# Reading an antibody interface with a Dyadobacter sorting-domain protein

The target is a secretion system C-terminal sorting domain-containing protein from Dyadobacter sp. 50-39, possibly just one domain of it.

Target sequence: MAVVGIEEQETAAPATDLFVSPNPNSGQFEVSFYLNKGEAAVLSVLDMRGNAHFRQTLSGEGIHRQKISLSNIPSGTYLVQIKRESGSTSTRTIILK

The binder is an antibody Fv, which starts as: VH: EVQLQQSGTVLARPGASVKMSCEASGYTGTNYVMHWVKQRPGQGLEWIGAIYPQTGRTSYIQKFKGKAKLTAVTSTTSVYMELSSLTNEDSAVYYCTLVDVETRESYWGQGTLVTVSA VL: EIVLTQSPVTLSVTPGDSVSLSCRASRDVRKYLHWFQQTSHESPRLLIKYASTRASGIPSRFSGSGSGTDFTLSINSVETEDFGMYFCQQTFGSYATFGGGTKLEIK

A model of the two together, with the target as the first chain:
């Protein structure tokens, strides 16, 4: 085996997608996404009835890691959404237990 | 001005299926969910379920699981509901309503009358 | 499923009267309680969202209060166009549900 060490998988390439972990979860999870220079976005957590359980405006270039804690809300399907000022929207489905 | 236009009156026989439509015009938001609601003559409102047209994700109250099926066409603002295995208990007006998740404002279609008779 | 019980079933009043309509939830729904009006042969329309916030274009004679399990819709000085059905809806539970409605009718 010619393993010389752990390589850095990615040094600078920004991801434009939305990542949520863990999923499923019990209302505590982390949302990761990238914002370009000069970009602002709104992070939301939505249920299937149209309610927002979390909403925050974010700005600043780079990777954002947002810890979210939702308590005493029903189990089921929820959507995590990033809506950028450019008009683009990224959405991920999460399952709350 | 936001308007929801629903498809026309349906006359159907027991056991058949019907598919009805709902299309929004004049809506400029980007975060919305469509709810579907049943109202039998002289009676109250029953929530059937919801769909996020942008993702296709659906939720149904237990009574309507297997009875109602919600779909959406992402290239338009059209949402559809199919009712299967019709009985006269399905005779009702069916409303679609668009709920803007940012403002929580809701907009209602004019309703689709479904009549099931032998 | 969360059951909403509305009372009274029917309320007969004269224009100019002030009234209160009750909606009681079988479980805590926080503030996720909305009020709708359905007059005549029209579709329902939103009056109050999140227990106490008036929807766009709704006259100030309509107000809502409450949280948890006990909610009230108040109409100060009922006008002739206010007669019709009033429904509460909760959206907190895994599925939305409506109350059975209160009919506001002219005495």
């Amino acid at each position: 085996m010619a393993v010389v060490g752990i390589e850095e998988q990615e040094t600078a390439a920004p991801a434009t997608d939305l990542f949520v972990s863990p999923n499923p979860n019990s209302g505590q999870f982390e949302v990761s996404f990238y914002l370009n220079k000069g970009e602002a976005a709104v992070l939301s957590v939505l249920d299937m009835r149209g309610n927002a359980h979390f909403r925050q405006t974010l700005s600043g270039e780079g990777i954002h890691r947002q810890k979210i804690s939702l308590s005493n809300i029903p189990s089921g399907t929820y959507l995590v959404q990033i809506k950028r000022e450019s008009g683009s929207t990224s959405t991920r489905t999460i399952i709350l237990k | 001005e936001v308007q929801l236009q629903q498809s026309g009156t349906v006359l159907a026989r027991p056991g058949a299926s019907v598919k009805m439509s709902c299309e929004a015009s004049g809506y400029t938001g980007t975060n919305y969910v469509m709810h579907w609601v049943k109202q039998r003559p002289g009676q109250g409102l029953e929530w059937i379920g919801a769909i996020y047209p942008q993702t296709g994700r659906t939720s149904y109250i237990q009574k309507f699981k297997g009875k109602a099926k919600l779909t959406a066409v992402t290239s338009t603002t059209s949402v559809y509901m199919e009712l299967s295995s019709l009985t006269n208990e399905d005779s009702a007006v069916y409303y679609c309503t668009l709920v803007d998740v940012e403002t929580r404002e809701s907009y209602w279609g004019q309703g689709t009358l479904v009549t099931v008779s032998a | 499923e969360i059951v909403l019980t509305q009372s009274p079933v029917t309320l007969s009043v004269t224009p100019g009267d002030s009234v209160s309509l009750s909606c009681r939830a079988s479980r805590d729904v926080r503030k996720y309680l909305h009020w709708f009006q359905q007059t005549s042969h029209e579709s329902p329309r939103l009056l109050i969202k999140y227990a106490s916030t008036r929807a766009s274009g709704i006259p100030s004679r309509f107000s809502g209060s409450g949280s948890g399990t006990d909610f009230t819709l108040s109409i100060n000085s009922v006008e002739t166009e206010d007669f019709g059905m009033y429904f509460c809806q909760q959206t907190f539970g895994s599925y939305a549900t409506f109350g059975g409605g209160t009919k506001l009718e002219i005495k």

The site comprises target loops Asp47 to Ala52 and Ser71 to Ser75, plus strands carrying Leu46, Arg55, Leu79, Gln81 and several threonines. Numbering is sequential along each chain. Every structure here is a model, and every outcome is predicted by scoring such models rather than measured. Each candidate is made from, and compared with, the best so far, called the working design.

## Light CDR3 and the surrounding loops

What does light Tyr95Asn, in CDR3, do? It scores below the working design. The tyrosine only grazes target Arg49, so its contacts do little to explain the drop, and the candidate cannot be placed reliably on the target.

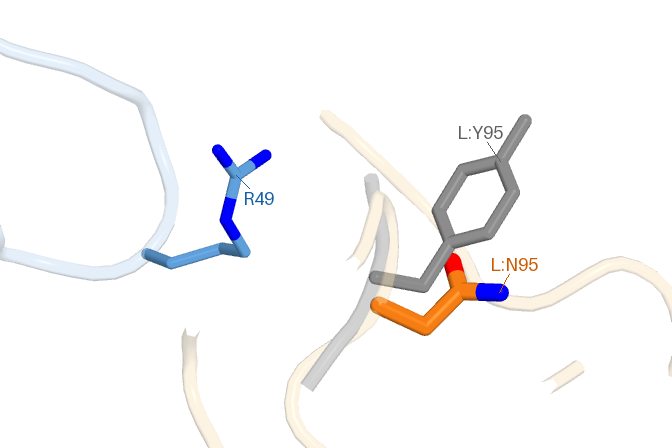
Light Tyr95Asn beside target Arg49, with the old side chain gray, the new one orange and the target blue. In every panel, a dashed line is a polar contact in that particular model; a bond that most other predictions lack is treated as absent in the text.

How does light Ser94Arg fare next door? It scores far below, with no dependable pose. Serine hydrogen-bonds to the backbone of target Ser75 and, through its own backbone, to target Arg49. A long, positive side chain may crowd this spot or repel that arginine.

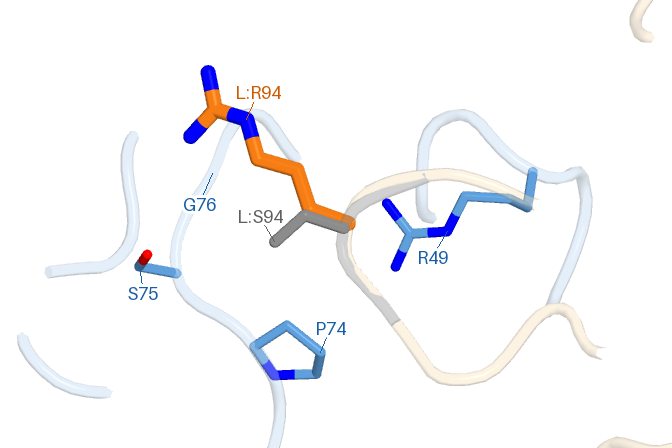
Light Ser94Arg, overlaid on the earlier pose, near target Arg49 and Ser75.

What if heavy Thr30Trp and light Tyr32His, in the CDR1 loops, accompany light Thr91Gln in CDR3? The candidate scores far below. Originally, heavy Thr30 rests on target Lys83, light Tyr32 rests on target Asn51, and light Thr91 hydrogen-bonds to target Arg49 and Asn51. The new arrangement is uncertain, and no single edit can be blamed.

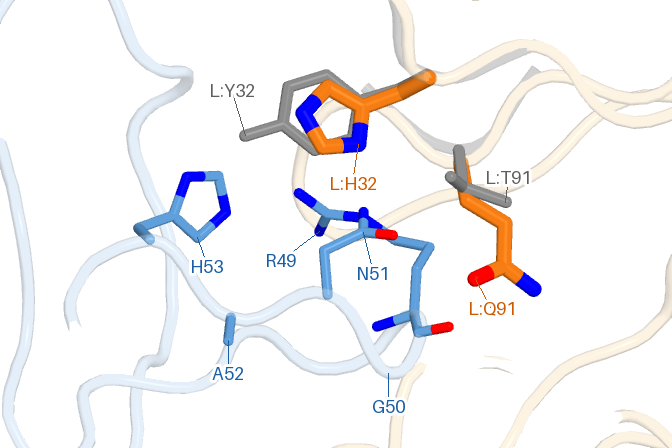
Light Tyr32His and Thr91Gln, overlaid on the earlier pose, near target Arg49 and Asn51.

How about heavy Tyr52Asn in CDR2, with heavy Arg104Ser and light Phe92Thr in the CDR3 loops? Together they score far below. The tyrosine lies against target Leu46, Met48 and Leu79, the phenylalanine covers target Ile73 and Pro74, and the arginine makes only glancing contact. Losing two rings plausibly costs nonpolar packing, though no trustworthy pose shows this.

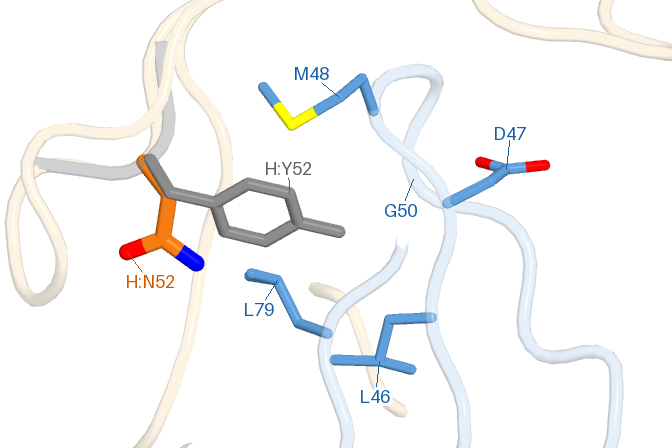
Heavy Tyr52Asn, overlaid on the earlier pose, near target Leu46, Met48 and Leu79.

Where does light Tyr50Asn, in CDR2, land when combined with light Phe92Leu and Gly93Pro? This set scores far below the working design and has no clear placement. The tyrosine skims target Asn51 and Ala52, while the other two residues make backbone hydrogen bonds to target Arg49. Proline could distort that backbone, but its effect is not isolated.

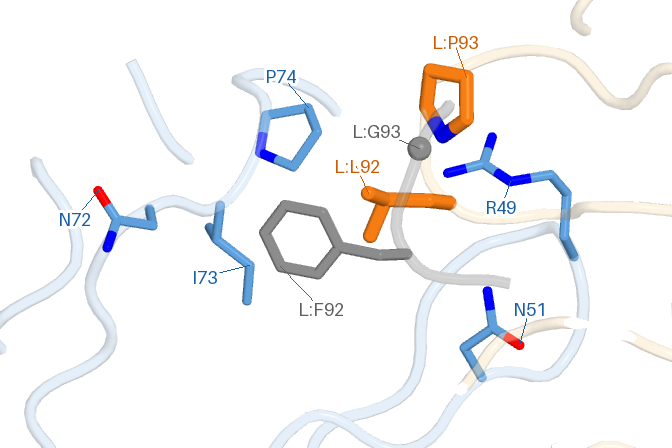
Light Phe92Leu and Gly93Pro near target Arg49, Ile73 and Pro74.

What comes of light Tyr32Asp, Thr91Ser and Tyr95Phe? The candidate scores far below. It removes a ring from beside target Asn51, a methyl from the threonine lying against target Arg49, and a hydroxyl nearby. Its geometry is unresolved, and the three effects cannot be separated.

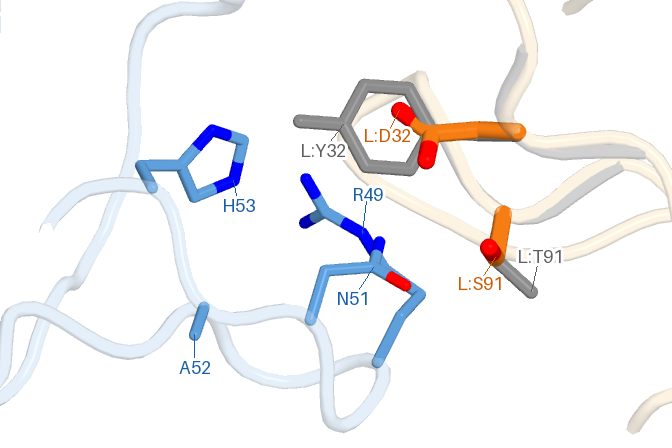
Light Thr91Ser and Tyr32Asp, overlaid on the earlier pose, near target Arg49 and Asn51.

How does heavy Ser59Asn, alone in CDR2, compare? It scores far below. Serine sits against target Met48, where a larger polar amide may fit poorly, although the model cannot settle where the asparagine goes.

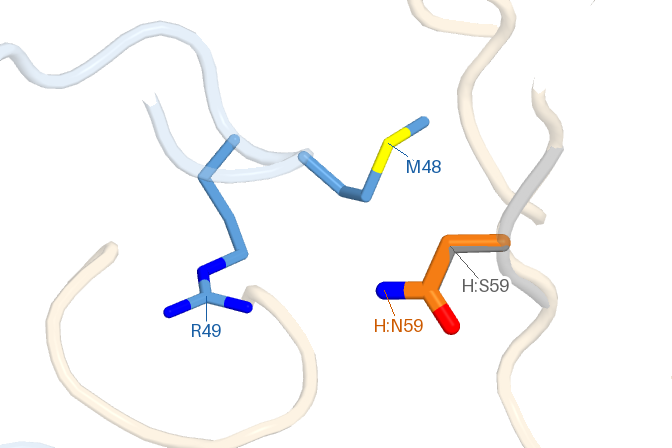
Heavy Ser59Asn, overlaid on the earlier pose, near target Met48 and Arg49.

And light Gly93Leu by itself? It too scores far below, without a reliable pose. Glycine's backbone hydrogen-bonds to target Arg49, and this turn may need its flexibility or small size. The starting sequence remains the working design.

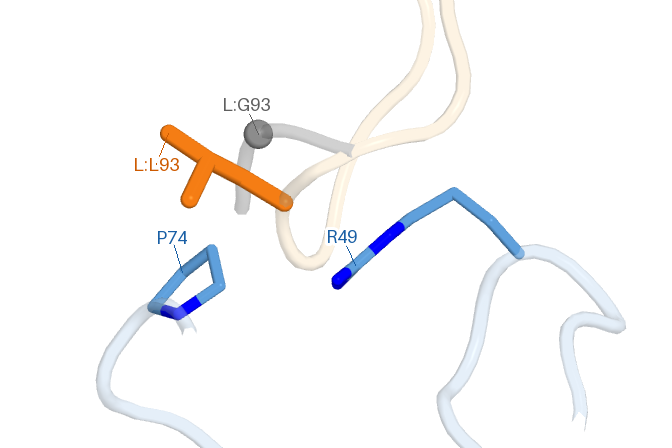
Light Gly93Leu, overlaid on the earlier pose, near target Arg49 and Pro74.

## Around target Met48 and Arg49

What happens with heavy Val33Phe, in CDR1? It scores far above and becomes the working design. Valine rests only on target Gly50, whereas the ring also reaches target Met48 and Leu79, probably filling nonpolar space. Heavy Tyr52 trades its contacts with target Leu46, Asp47 and Met48 for a hydrogen bond to target Gln81. Meanwhile, light Tyr32 meets target His53, and light Tyr50 gains a hydrogen bond to target Asn51.

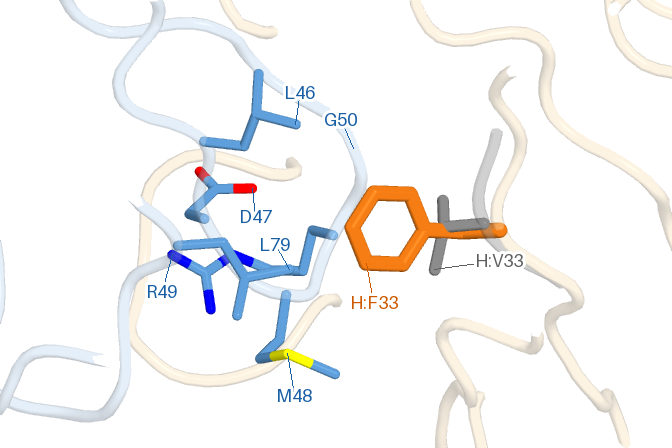
Heavy Val33Phe near target Met48, Gly50 and Leu79.

What does light Ser94Tyr bring? It scores far below the new working design. Tyrosine keeps the backbone bond to target Arg49 and leans on target Ser75 and Gly76, but loses serine's hydrogen bond to the Ser75 backbone. Hydrogen bonds from heavy Thr30 to target Lys83 and from light Tyr50 to target Asn51 also disappear. Taken with the arginine result, this suggests that the position suits a small hydrogen-bonding side chain.

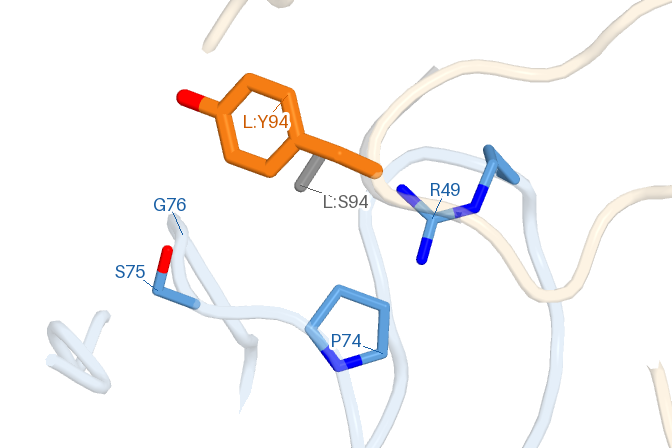
Light Ser94Tyr near target Arg49, Ser75 and Gly76.

How does heavy Ser59Gly fare? The candidate scores far below. Glycine hardly reaches target Met48, and light Tyr50 loses its bond to target Asn51, though light Phe92 gains contact with target His53. Since asparagine also falls short, serine may be about the size this space accepts.

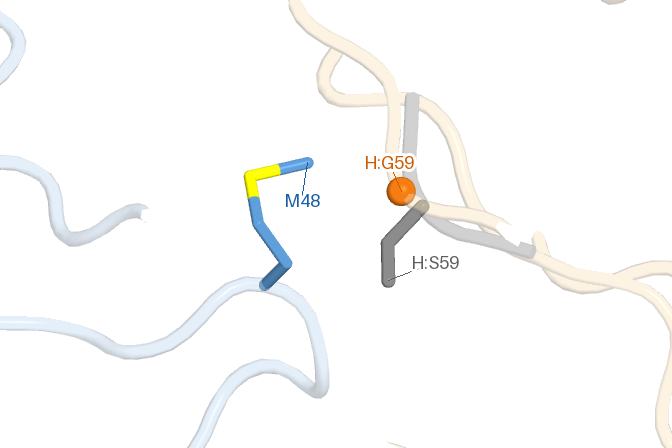
Heavy Ser59Gly beside target Met48.

What about light Ala96Leu, in CDR3? It scores far below, and its placement is uncertain. Alanine's methyl lies against target Arg49, so a branched leucine may crowd the pocket holding that arginine.

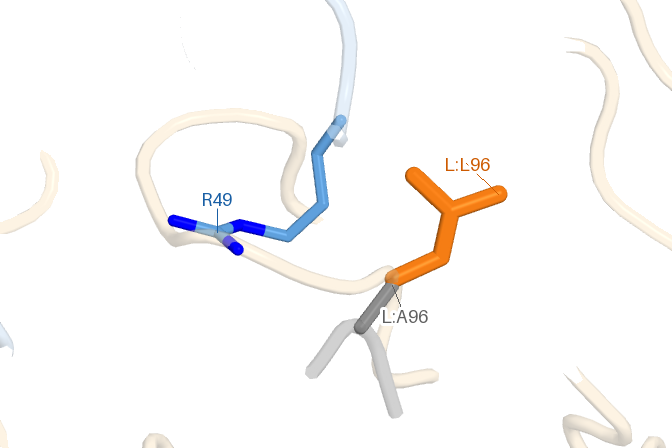
Light Ala96Leu, overlaid on the earlier pose, beside target Arg49.

Where does heavy Phe33Asp lead? It scores far below, so phenylalanine stays. No dependable pose emerges, but a short, charged side chain is unlikely to replace the ring's nonpolar contact with target Met48, Gly50 and Leu79, and burying a charge is costly.

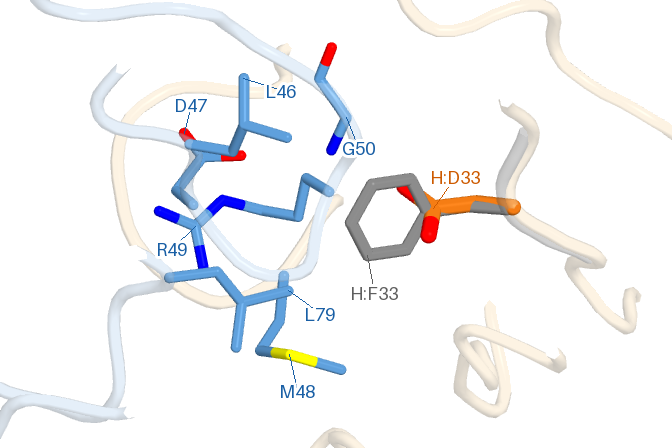
Heavy Phe33Asp, overlaid on the earlier pose, near target Met48, Gly50 and Leu79.

## The target strands and the rim

What is the effect of heavy Thr55Ile, in CDR2? It scores above the working design and is carried forward. Threonine only brushes target Thr91, while isoleucine settles against it, plausibly because its longer hydrocarbon side chain closes a gap. Heavy Arg57 also gains contact with target Thr77.

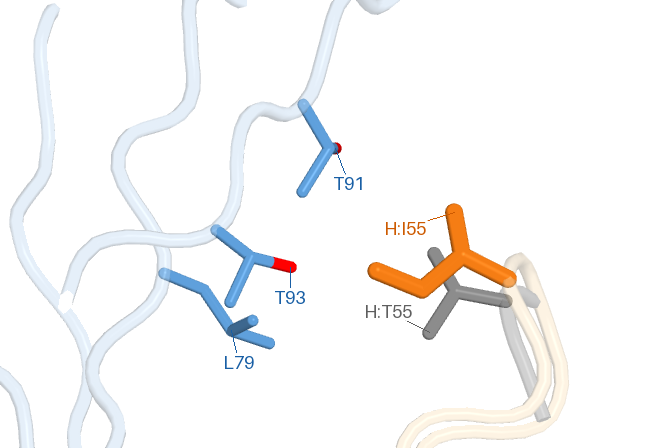
Heavy Thr55Ile near target Leu79, Thr91 and Thr93.

How do heavy Gln54Glu and Arg57Glu in CDR2 combine with heavy Arg104Gln in CDR3? The candidate scores above, and all three join the working design. Heavy Glu54 gives up glutamine's hydrogen bond to target Thr91 and makes only faint contacts. Heavy Glu57 packs less against target Thr93 than arginine does, but still hydrogen-bonds to it and lies against target Met48, Thr77 and Leu79. Heavy Gln104 bonds to the backbone of target Gly50, where arginine has no stable contact, and light Tyr50 gains packing against target Asn51. The new bond may help, as may a more negative binder facing target Arg49, Arg55 and Lys83, but no edit can claim the credit alone.

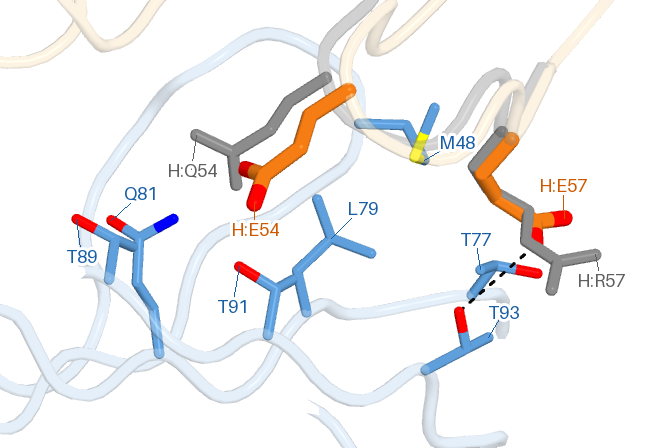
Heavy Arg57Glu and Gln54Glu near target Met48, Thr91 and Thr93.

What does heavy Val101His, in CDR3, do? It scores about level and is not kept. Histidine retains valine's contact with target Leu46, reaches target Gly50 and makes a backbone hydrogen bond to target Arg55. Heavy Phe33 and Glu54 gain contacts too, but heavy Glu102 loses its salt bridge to target Arg55, which may cancel the gains.

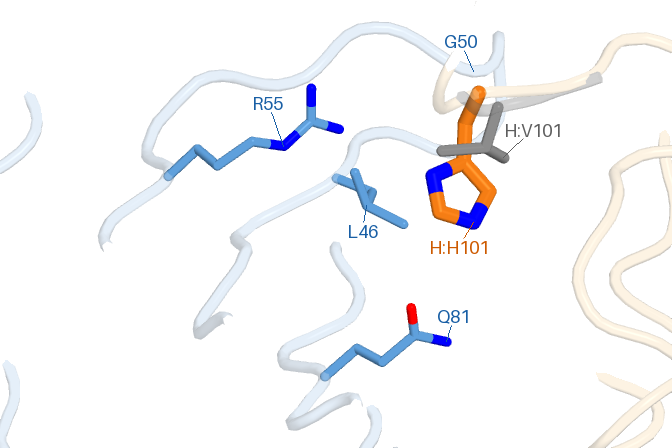
Heavy Val101His near target Leu46, Gly50 and Arg55.

How does light Arg30Tyr, in CDR1, compare? It scores roughly the same, leaving the working design unchanged. Arginine hydrogen-bonds to the backbone of target Asn72, which tyrosine merely skims. Light Phe92 now rests on that asparagine, perhaps making up the difference.

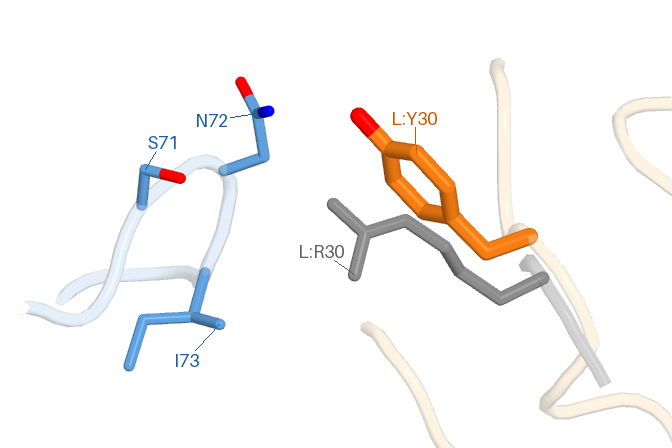
Light Arg30Tyr near target Ser71, Asn72 and Ile73.

## The whole interface

The best design carries heavy Val33Phe, Gln54Glu, Thr55Ile, Arg57Glu and Arg104Gln, with the light chain unchanged. It scores far above the start, and its interface is predicted with confidence.

Final sequence: VH: EVQLQQSGTVLARPGASVKMSCEASGYTGTNYFMHWVKQRPGQGLEWIGAIYPEIGETSYIQKFKGKAKLTAVTSTTSVYMELSSLTNEDSAVYYCTLVDVETQESYWGQGTLVTVSA VL: EIVLTQSPVTLSVTPGDSVSLSCRASRDVRKYLHWFQQTSHESPRLLIKYASTRASGIPSRFSGSGSGTDFTLSINSVETEDFGMYFCQQTFGSYATFGGGTKLEIK

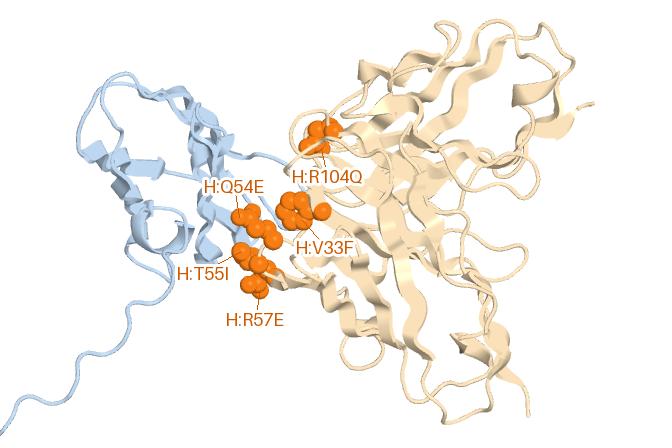
The final complex, with the target pale blue, the binder pale orange and side chains that differ from the start as orange spheres.

What does this target want from a binder? The predictions favor a close fit around target Arg49, supplied by the backbone of light residues 91 to 94 and by heavy His35. They favor keeping light Gly93, Ser94 and Ala96 small, retaining light Tyr95, and leaving serine at heavy 59 against target Met48.

On the heavy chain, they also favor an aromatic ring at 33 over target Met48 and Leu79, and a nonpolar isoleucine at 55 against target Thr91. Heavy Glu54, Glu57 and Gln104 are supported only as a set, while heavy 101 and light 30 each tolerate the one alternative tried. The changes to avoid, by these predictions, are added bulk in light CDR3 around target Arg49, a short acid at heavy 33, and a larger or smaller residue at heavy 59.